Q: The site on this target, an ASCH domain protein from Bacillota, centres on a glutamate flanked by other acids. What faces it in the starting 75-residue minibinder?
Target sequence: MEDLKSWLEQAGEPVEETCFVPGEAPQFPYIVFLDTVERVGGDTKNMAKQHSVAVERYSDGPEDNLQLEALFDKQAIKYTKDRQWLSNEECFLTIYNFEIFEREVL
Starting binder: LPREARELAEEAAREARRLNARRLEGRRRTPDGVLYAAYMRREDGRFLFNIREYEYDPRSREYRYIRRYPVAREQ

The two are predicted to dock like this:
Amino acid sequence: MEDLKSWLEQAGEPVEETCFVPGEAPQFPYIVFLDTVERVGGDTKNMAKQHSVAVERYSDGPEDNLQLEALFDKQAIKYTKDRQWLSNEECFLTIYNFEIFEREVL
Amino acid sequence: LPREARELAEEAAREARRLNARRLEGRRRTPDGVLYAAYMRREDGRFLFNIREYEYDPRSREYRYIRRYPVAREQ
């Protein structure tokens, strides 16, 4: 499976897992992602990892990053998309949520 | 940094040391309807936290993302 950070960086904006180092966040727009992993399956030979991914784009305007959405579409990923204004952060937040599965050989 | 968020980060750091974990997450709800969620990764001998504050909105029946607190702590 491709590294999520490197994959998302193909959208052409800075990307970091979880957070940028405090005090070193880039100018808008940028992307932060959360990757929550859970093992699923009933026996040792059929184990899989479920990745619940939240991709968060922070921007000072309401525009979409179409290259980012193309990454999801190219992989036929079923995602939800939500946008909100964060008044305390003075920015737009666009959140994409999806799940991907990775087969694990034990 | 609100006290409950600080305590959550301290708890996550202790657990990460105990488990030698690269990433961890934790949650804590307050009695007044605030949810703190901490997401942690390691970098360069530090724990880096994305601590988020949410408030329950009874109109939408969802938690609303209010703000975040980026935090770094030595391992």

A: That glutamate is the target's Glu17, with Glu16 beside it and Asp35 close by. The binder meets them with Arg22, Arg23 and Arg41. Further along, binder Tyr65 lies against the target's Leu86 and Leu93, and binder Arg68 pairs with the target's Glu89. Everything here is computed: a structure prediction model's interface score decides each outcome, and no assay has been run.

Q: Take R23K and Y65F together. What do the old side chains do?

A: On strand 1, Arg23 packs on Glu17 and forms salt bridges with Glu17 and Asp35. On strand 4, Tyr65 hydrogen-bonds to the target's Tyr58 and packs on Leu86 and Leu93. With both changes, computed binding stays level, so the baseline is still the starting design. Lys23 keeps both salt bridges, and Phe65 keeps the leucines but loses Tyr58. Probably the retained charge and ring matter more than that one hydrogen bond.

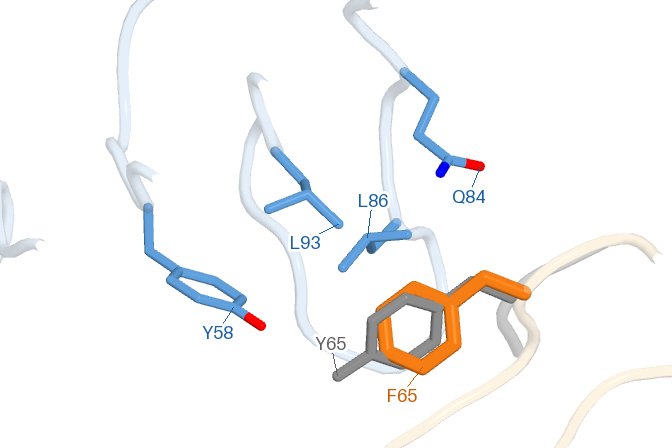
Y65F beside the target's Tyr58, Gln84, Leu86 and Leu93, with the old side chain gray, the new one orange and the target blue. The close-ups each come from a single predicted structure, whose polar contacts are dashed; the discussion ignores those that don't recur across predictions.

Q: And E25R, also on strand 1?

A: Glu25 hydrogen-bonds to the target's Thr36. Computed binding goes down sharply with arginine there, and the baseline stands. The model no longer settles on a placement it trusts, so there are no new contacts to read, and losing one hydrogen bond hardly explains so large a drop.

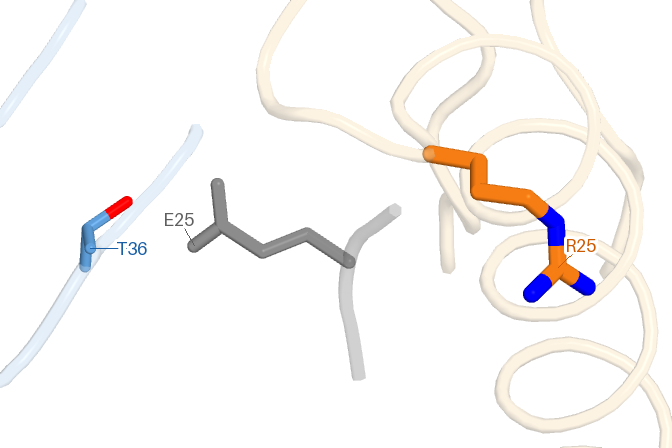
E25R near the target's Thr36, with the variant laid onto the earlier design's pose.

Q: What about R22M, in the loop just before that strand?

A: Arg22 makes a salt bridge with Glu17. The variant gives that up, yet computed binding barely moves, and the baseline is kept. Met22 finds no lasting partner on the target. Arg23 also pairs with Glu17, which may be why the loss costs so little.

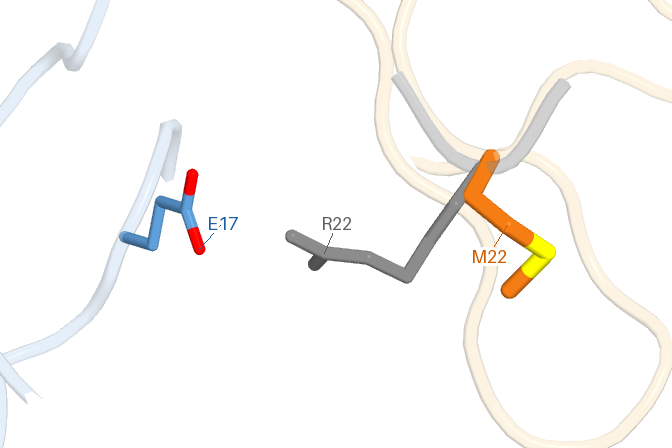
R22M and the target's Glu17.

Q: Now F49D with R64Y?

A: Phe49, on strand 3, only grazes the target's Cys19, while Arg64, on strand 4, has no stable contact. Computed binding goes down steeply for the pair, so the baseline is unchanged. The predicted complex is too uncertain to show new contacts. Swapping a greasy ring for a charged aspartate is a plausible cause, but the two changes are not separated.

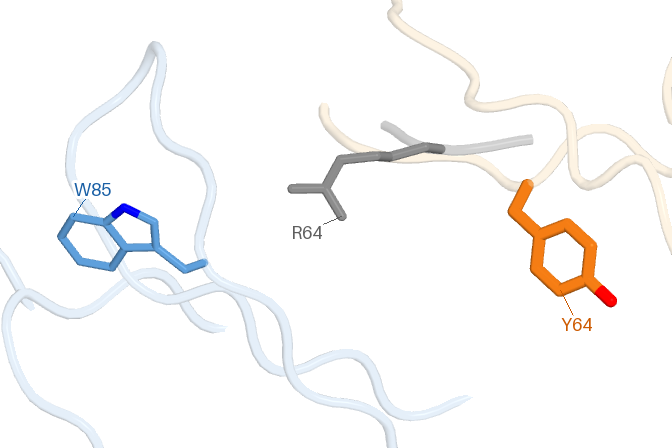
R64Y near the target's Trp85, with the variant laid onto the earlier design's pose.

Q: V71Y, near the end of strand 4?

A: Val71 lightly touches the target's Pro22. With tyrosine, computed binding goes up, and this variant becomes the baseline. Tyr71 itself still only brushes Pro22. Elsewhere, Arg23 gains a hydrogen bond to the backbone of Asp35, while Arg41 loses its packing on Glu17. Those small shifts don't clearly account for the gain.

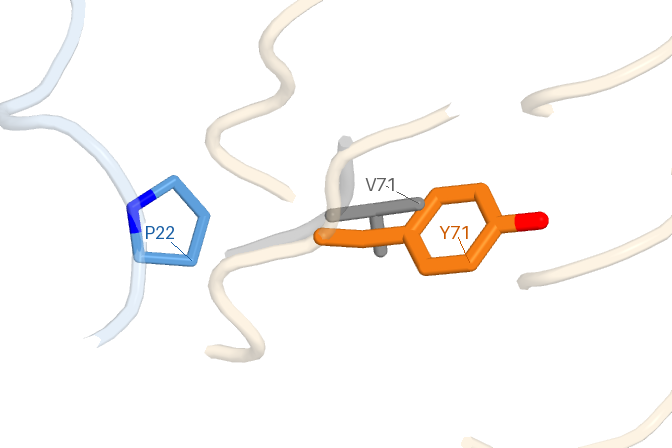
V71Y beside the target's Pro22.

Q: On that baseline, what of R23K with A37I?

A: Arg23 now packs on Glu17, bridges to Glu17 and Asp35, and hydrogen-bonds to Asp35's backbone. Ala37, on strand 2, has no steady contact with the target. Computed binding goes up again, and both changes are carried forward. Lys23 keeps everything except the salt bridge to Asp35, and Ile37 still touches nothing on the target. Lysine's positive charge suits the acids, but the contacts don't show where the improvement comes from.

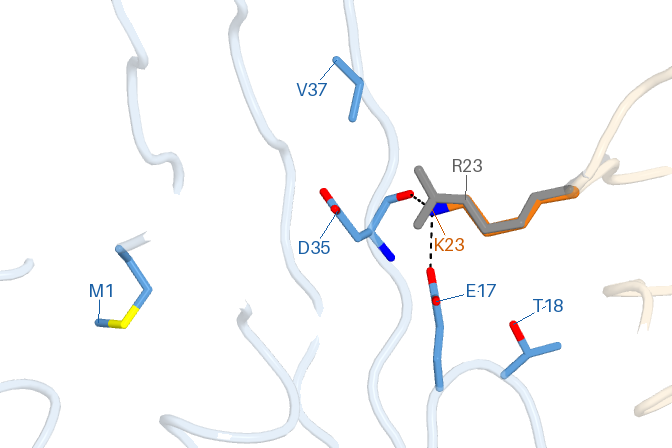
R23K with the target's Met1, Glu17, Thr18, Asp35 and Val37.

Q: Then R52Q and I66K?

A: On strand 3, Arg52 forms a salt bridge with the target's Glu56. On strand 4, Ile66 hydrogen-bonds through its backbone to Asn88. Computed binding goes down, and the baseline holds. Gln52 manages a hydrogen bond to Glu56, Lys66 merely skims Asn88, and Arg22 and Arg68 each lose a contact. Neutral glutamine probably answers Glu56 less well than arginine, though I66K may share the blame.

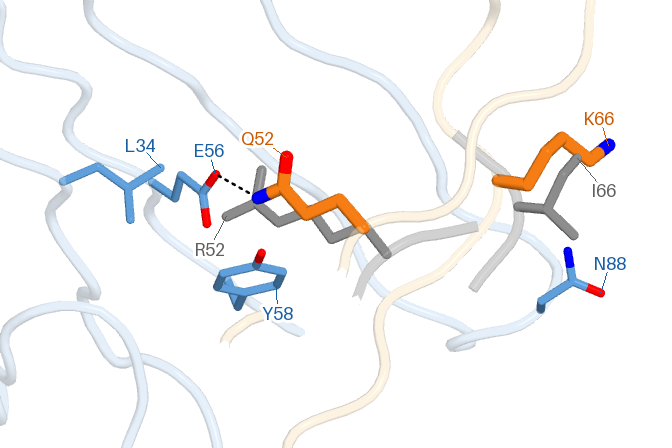
R52Q and I66K with the target's Leu34, Glu56, Tyr58 and Asn88.

Q: I66T with R68S?

A: Ile66 has that same backbone hydrogen bond to Asn88. Arg68, also on strand 4, is busier: it hydrogen-bonds to the target's Tyr30, packs on Tyr58 and Glu89, and holds Glu89 through a salt bridge and a backbone hydrogen bond. Computed binding drops a long way, so neither change is kept. The binder shifts its pose, Ser68 reaches only Tyr58, and Thr66 just grazes Leu86. Short, uncharged serine cannot replace the salt bridge, a likely part of the loss.

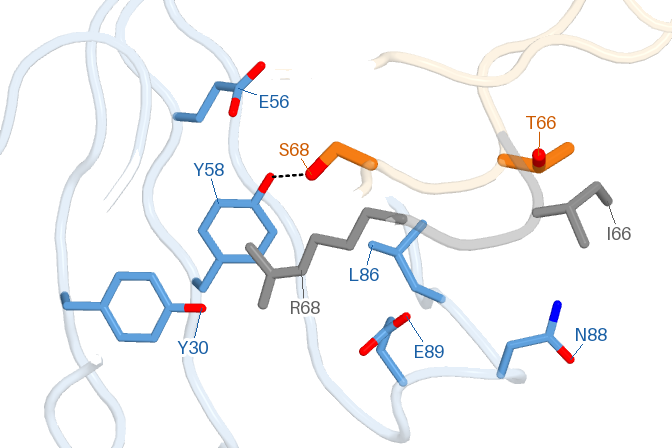
R68S and I66T with the target's Tyr30, Glu56, Tyr58, Leu86, Asn88 and Glu89.

Q: What about G26K and R29P, both on strand 1?

A: Neither Gly26 nor Arg29 has a steady contact with the target. Computed binding goes up, and the pair joins the baseline. Lys26 and Pro29 don't touch the target either, so the contacts leave this gain unexplained.

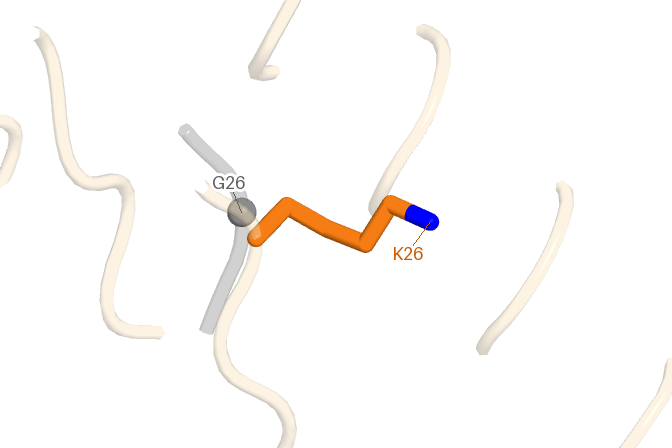
G26K, with no target residue close enough to be drawn.

Q: Next, A9L, E25K and Y65F at once?

A: Ala9, on helix 1, is clear of the target, and Glu25 now only skims Thr36. Tyr65 hydrogen-bonds to Tyr58, packs on Leu86 and Leu93, and uses its backbone to hydrogen-bond to Gln84. Computed binding goes up, and all three changes enter the baseline. Phe65 loses only the Tyr58 bond, Lys25 still skims Thr36, and Leu9 stays clear. Arg22 lets go of Glu17, while Arg41 packs on it. A nonpolar ring suits the two leucines, but the trial cannot say which change helps.

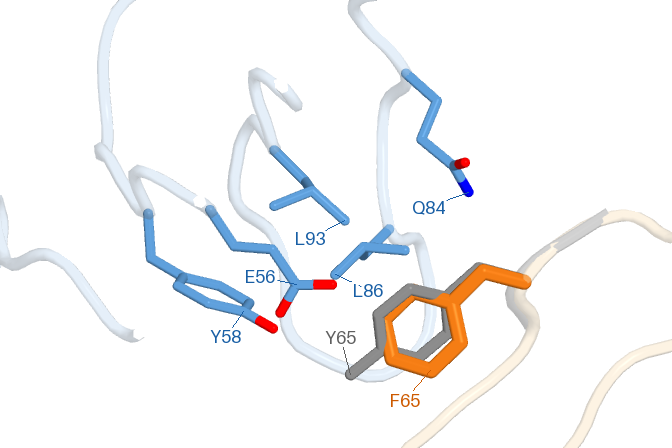
Y65F with the target's Glu56, Tyr58, Gln84, Leu86 and Leu93.

Q: K23R, together with L48Y?

A: Lys23 forms salt bridges with Glu17 and Asp35 and hydrogen-bonds to Asp35's backbone. Leu48, on strand 3, packs on the target's Val21. Computed binding goes down heavily, and the baseline remains. No trustworthy placement emerges, so the new contacts are unknown. Arginine carries the same charge as lysine, so charge at 23 is unlikely to be the reason; the bulkier, more polar Tyr48 may be, but the pair is not separated.

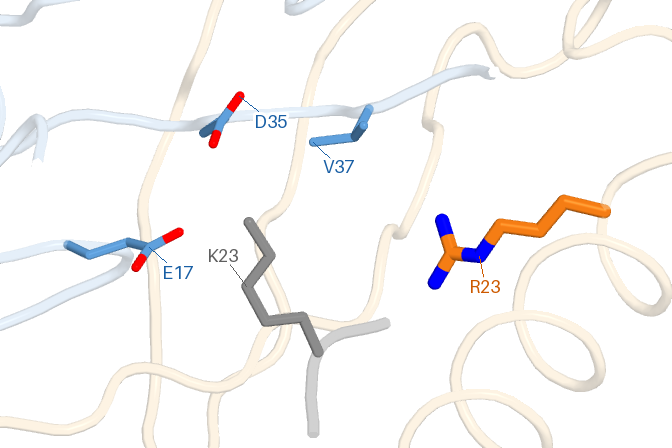
K23R with the target's Glu17, Asp35 and Val37, with the variant laid onto the earlier design's pose.

Q: M40I with I66T?

A: Met40, on strand 2, brushes Thr18, and Ile66 brushes Leu86 and Asn88. Computed binding falls far, and the baseline stays put. Ile40 loses touch with the target and Thr66 keeps only Leu86. Neighbouring Arg41 gives up its packing on Glu16 and Thr18 and its hydrogen bond to Cys19's backbone. That weaker hold on the acidic edge probably contributes, whichever change causes it.

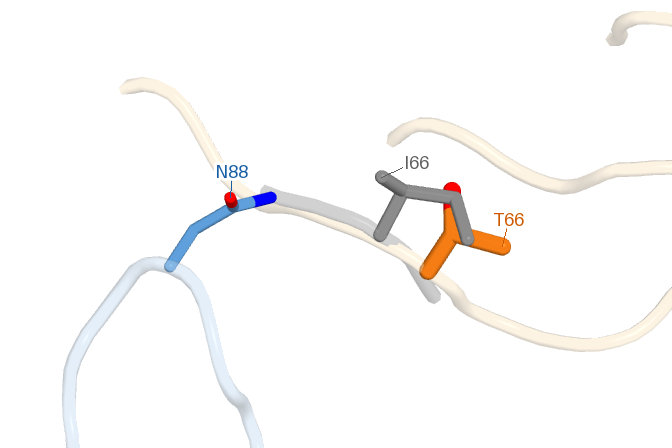
I66T near the target's Asn88.

Q: N50D, a single change on strand 3?

A: Asn50's side chain hydrogen-bonds to the backbone of Thr18, and the residue packs on Thr18 and Cys19. With aspartate, computed binding goes down drastically; the baseline is retained. The model offers no dependable pose. A new negative charge close to Glu16 and Glu17 is probably unwelcome.

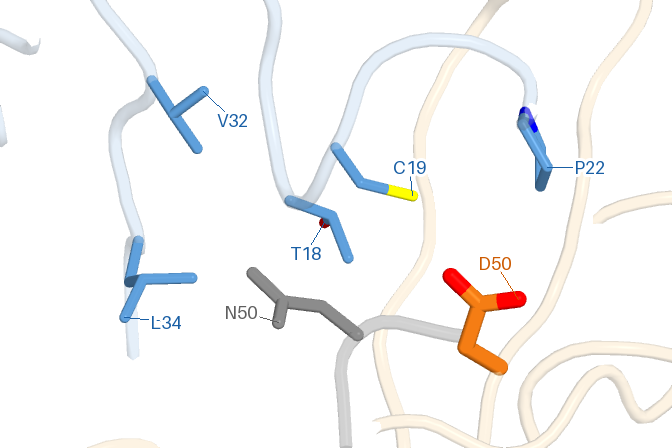
N50D with the target's Thr18, Cys19, Pro22, Val32 and Leu34, with the variant laid onto the earlier design's pose.

Q: And F49Y next door?

A: Phe49 still just grazes Cys19. Adding the hydroxyl sends computed binding sharply down, so phenylalanine stays in the baseline. The pose moves and Tyr49 has no stable contact. Lys23 loses its hydrogen bond to Asp35's backbone, Phe65 its packing on Leu86, and Arg68 its packing on Glu89. Perhaps this spot tolerates added polarity poorly.

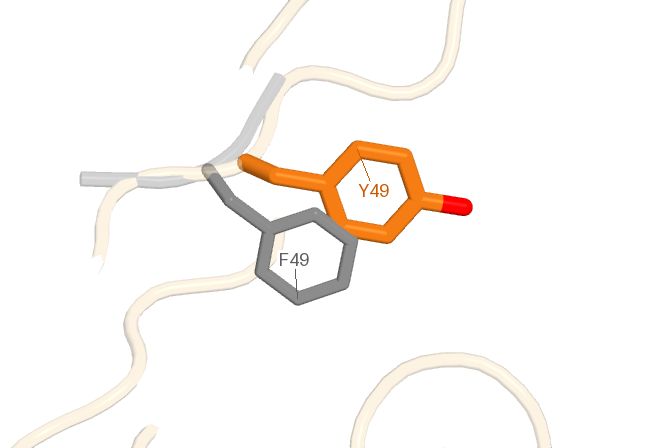
F49Y, with the old binder laid onto the new pose and no target residue close enough to be drawn.

Q: E43D, on strand 2?

A: Glu43 sits close to the target's Glu16, like charge against like. Computed binding goes up with the shorter acid, and this variant becomes the baseline. Asp43 lightly touches Val21 instead, and Phe65 adds packing on Gln84. Easing the repulsion from Glu16 is a reasonable explanation.

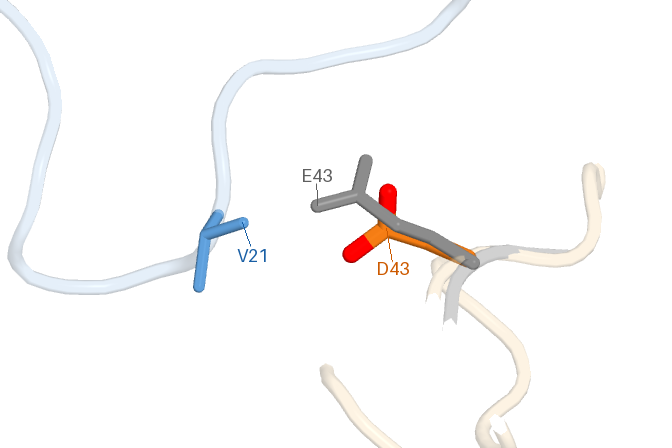
E43D beside the target's Val21.

Q: K25I, M40L and I66V together?

A: Lys25 skims Thr36, Met40 skims Thr18, and Ile66 skims Leu86 and Asn88. Computed binding goes down badly, and the baseline is untouched. Ile25 does pack on Thr36, but Leu40 touches nothing and Val66 keeps only Leu86. Arg41 again loses Glu16 and the backbone of Cys19, a probable part of the cost, though three changes are tangled here.

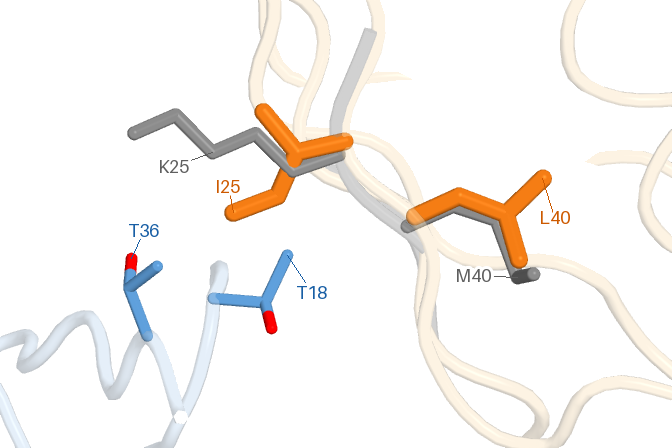
K25I and M40L with the target's Thr18 and Thr36.

Q: Which design comes out best overall?

A: The E43D variant, which also carries A9L, R23K, E25K, G26K, R29P, A37I, Y65F and V71Y. Its computed binding is far above the starting design's, and its predicted interface is confident. Whether it binds in reality is unknown.
Final binder: LPREARELLEEAAREARRLNARKLKKRRPTPDGVLYIAYMRRDDGRFLFNIREYEYDPRSREYRFIRRYPYAREQ

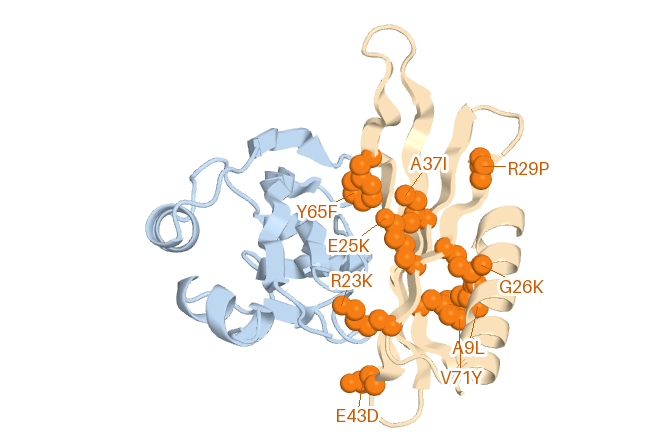
The whole final complex, target pale blue and binder pale orange, with the side chains that differ from the start as orange spheres.

Q: So what does this target want from a binder?

A: The predictions favor positive charge against its acids: lysine or arginine at 23 for Glu17 and Asp35, and arginine at 41 for Glu16, at 52 for Glu56 and at 68 for Glu89. Position 22 looks dispensable. They favor a nonpolar ring at 65 against Leu86 and Leu93, where the hydroxyl seems unnecessary, and leucine at 48 against Val21. Asparagine at 50 should stay, since aspartate alone is costly, and so should phenylalanine at 49, since even tyrosine is. At 43, aspartate is favored over glutamate, and at 71 tyrosine over valine.

Other lessons are looser. Every variant that replaces Ile66 does worse, as does every one that replaces Met40, but always alongside other changes. At 25, arginine fails alone in the starting design, while lysine is accepted later in company, so no simple charge rule fits. Above all, the predictions advise against adding negative charge near Glu16 and Glu17, and against disturbing Arg41.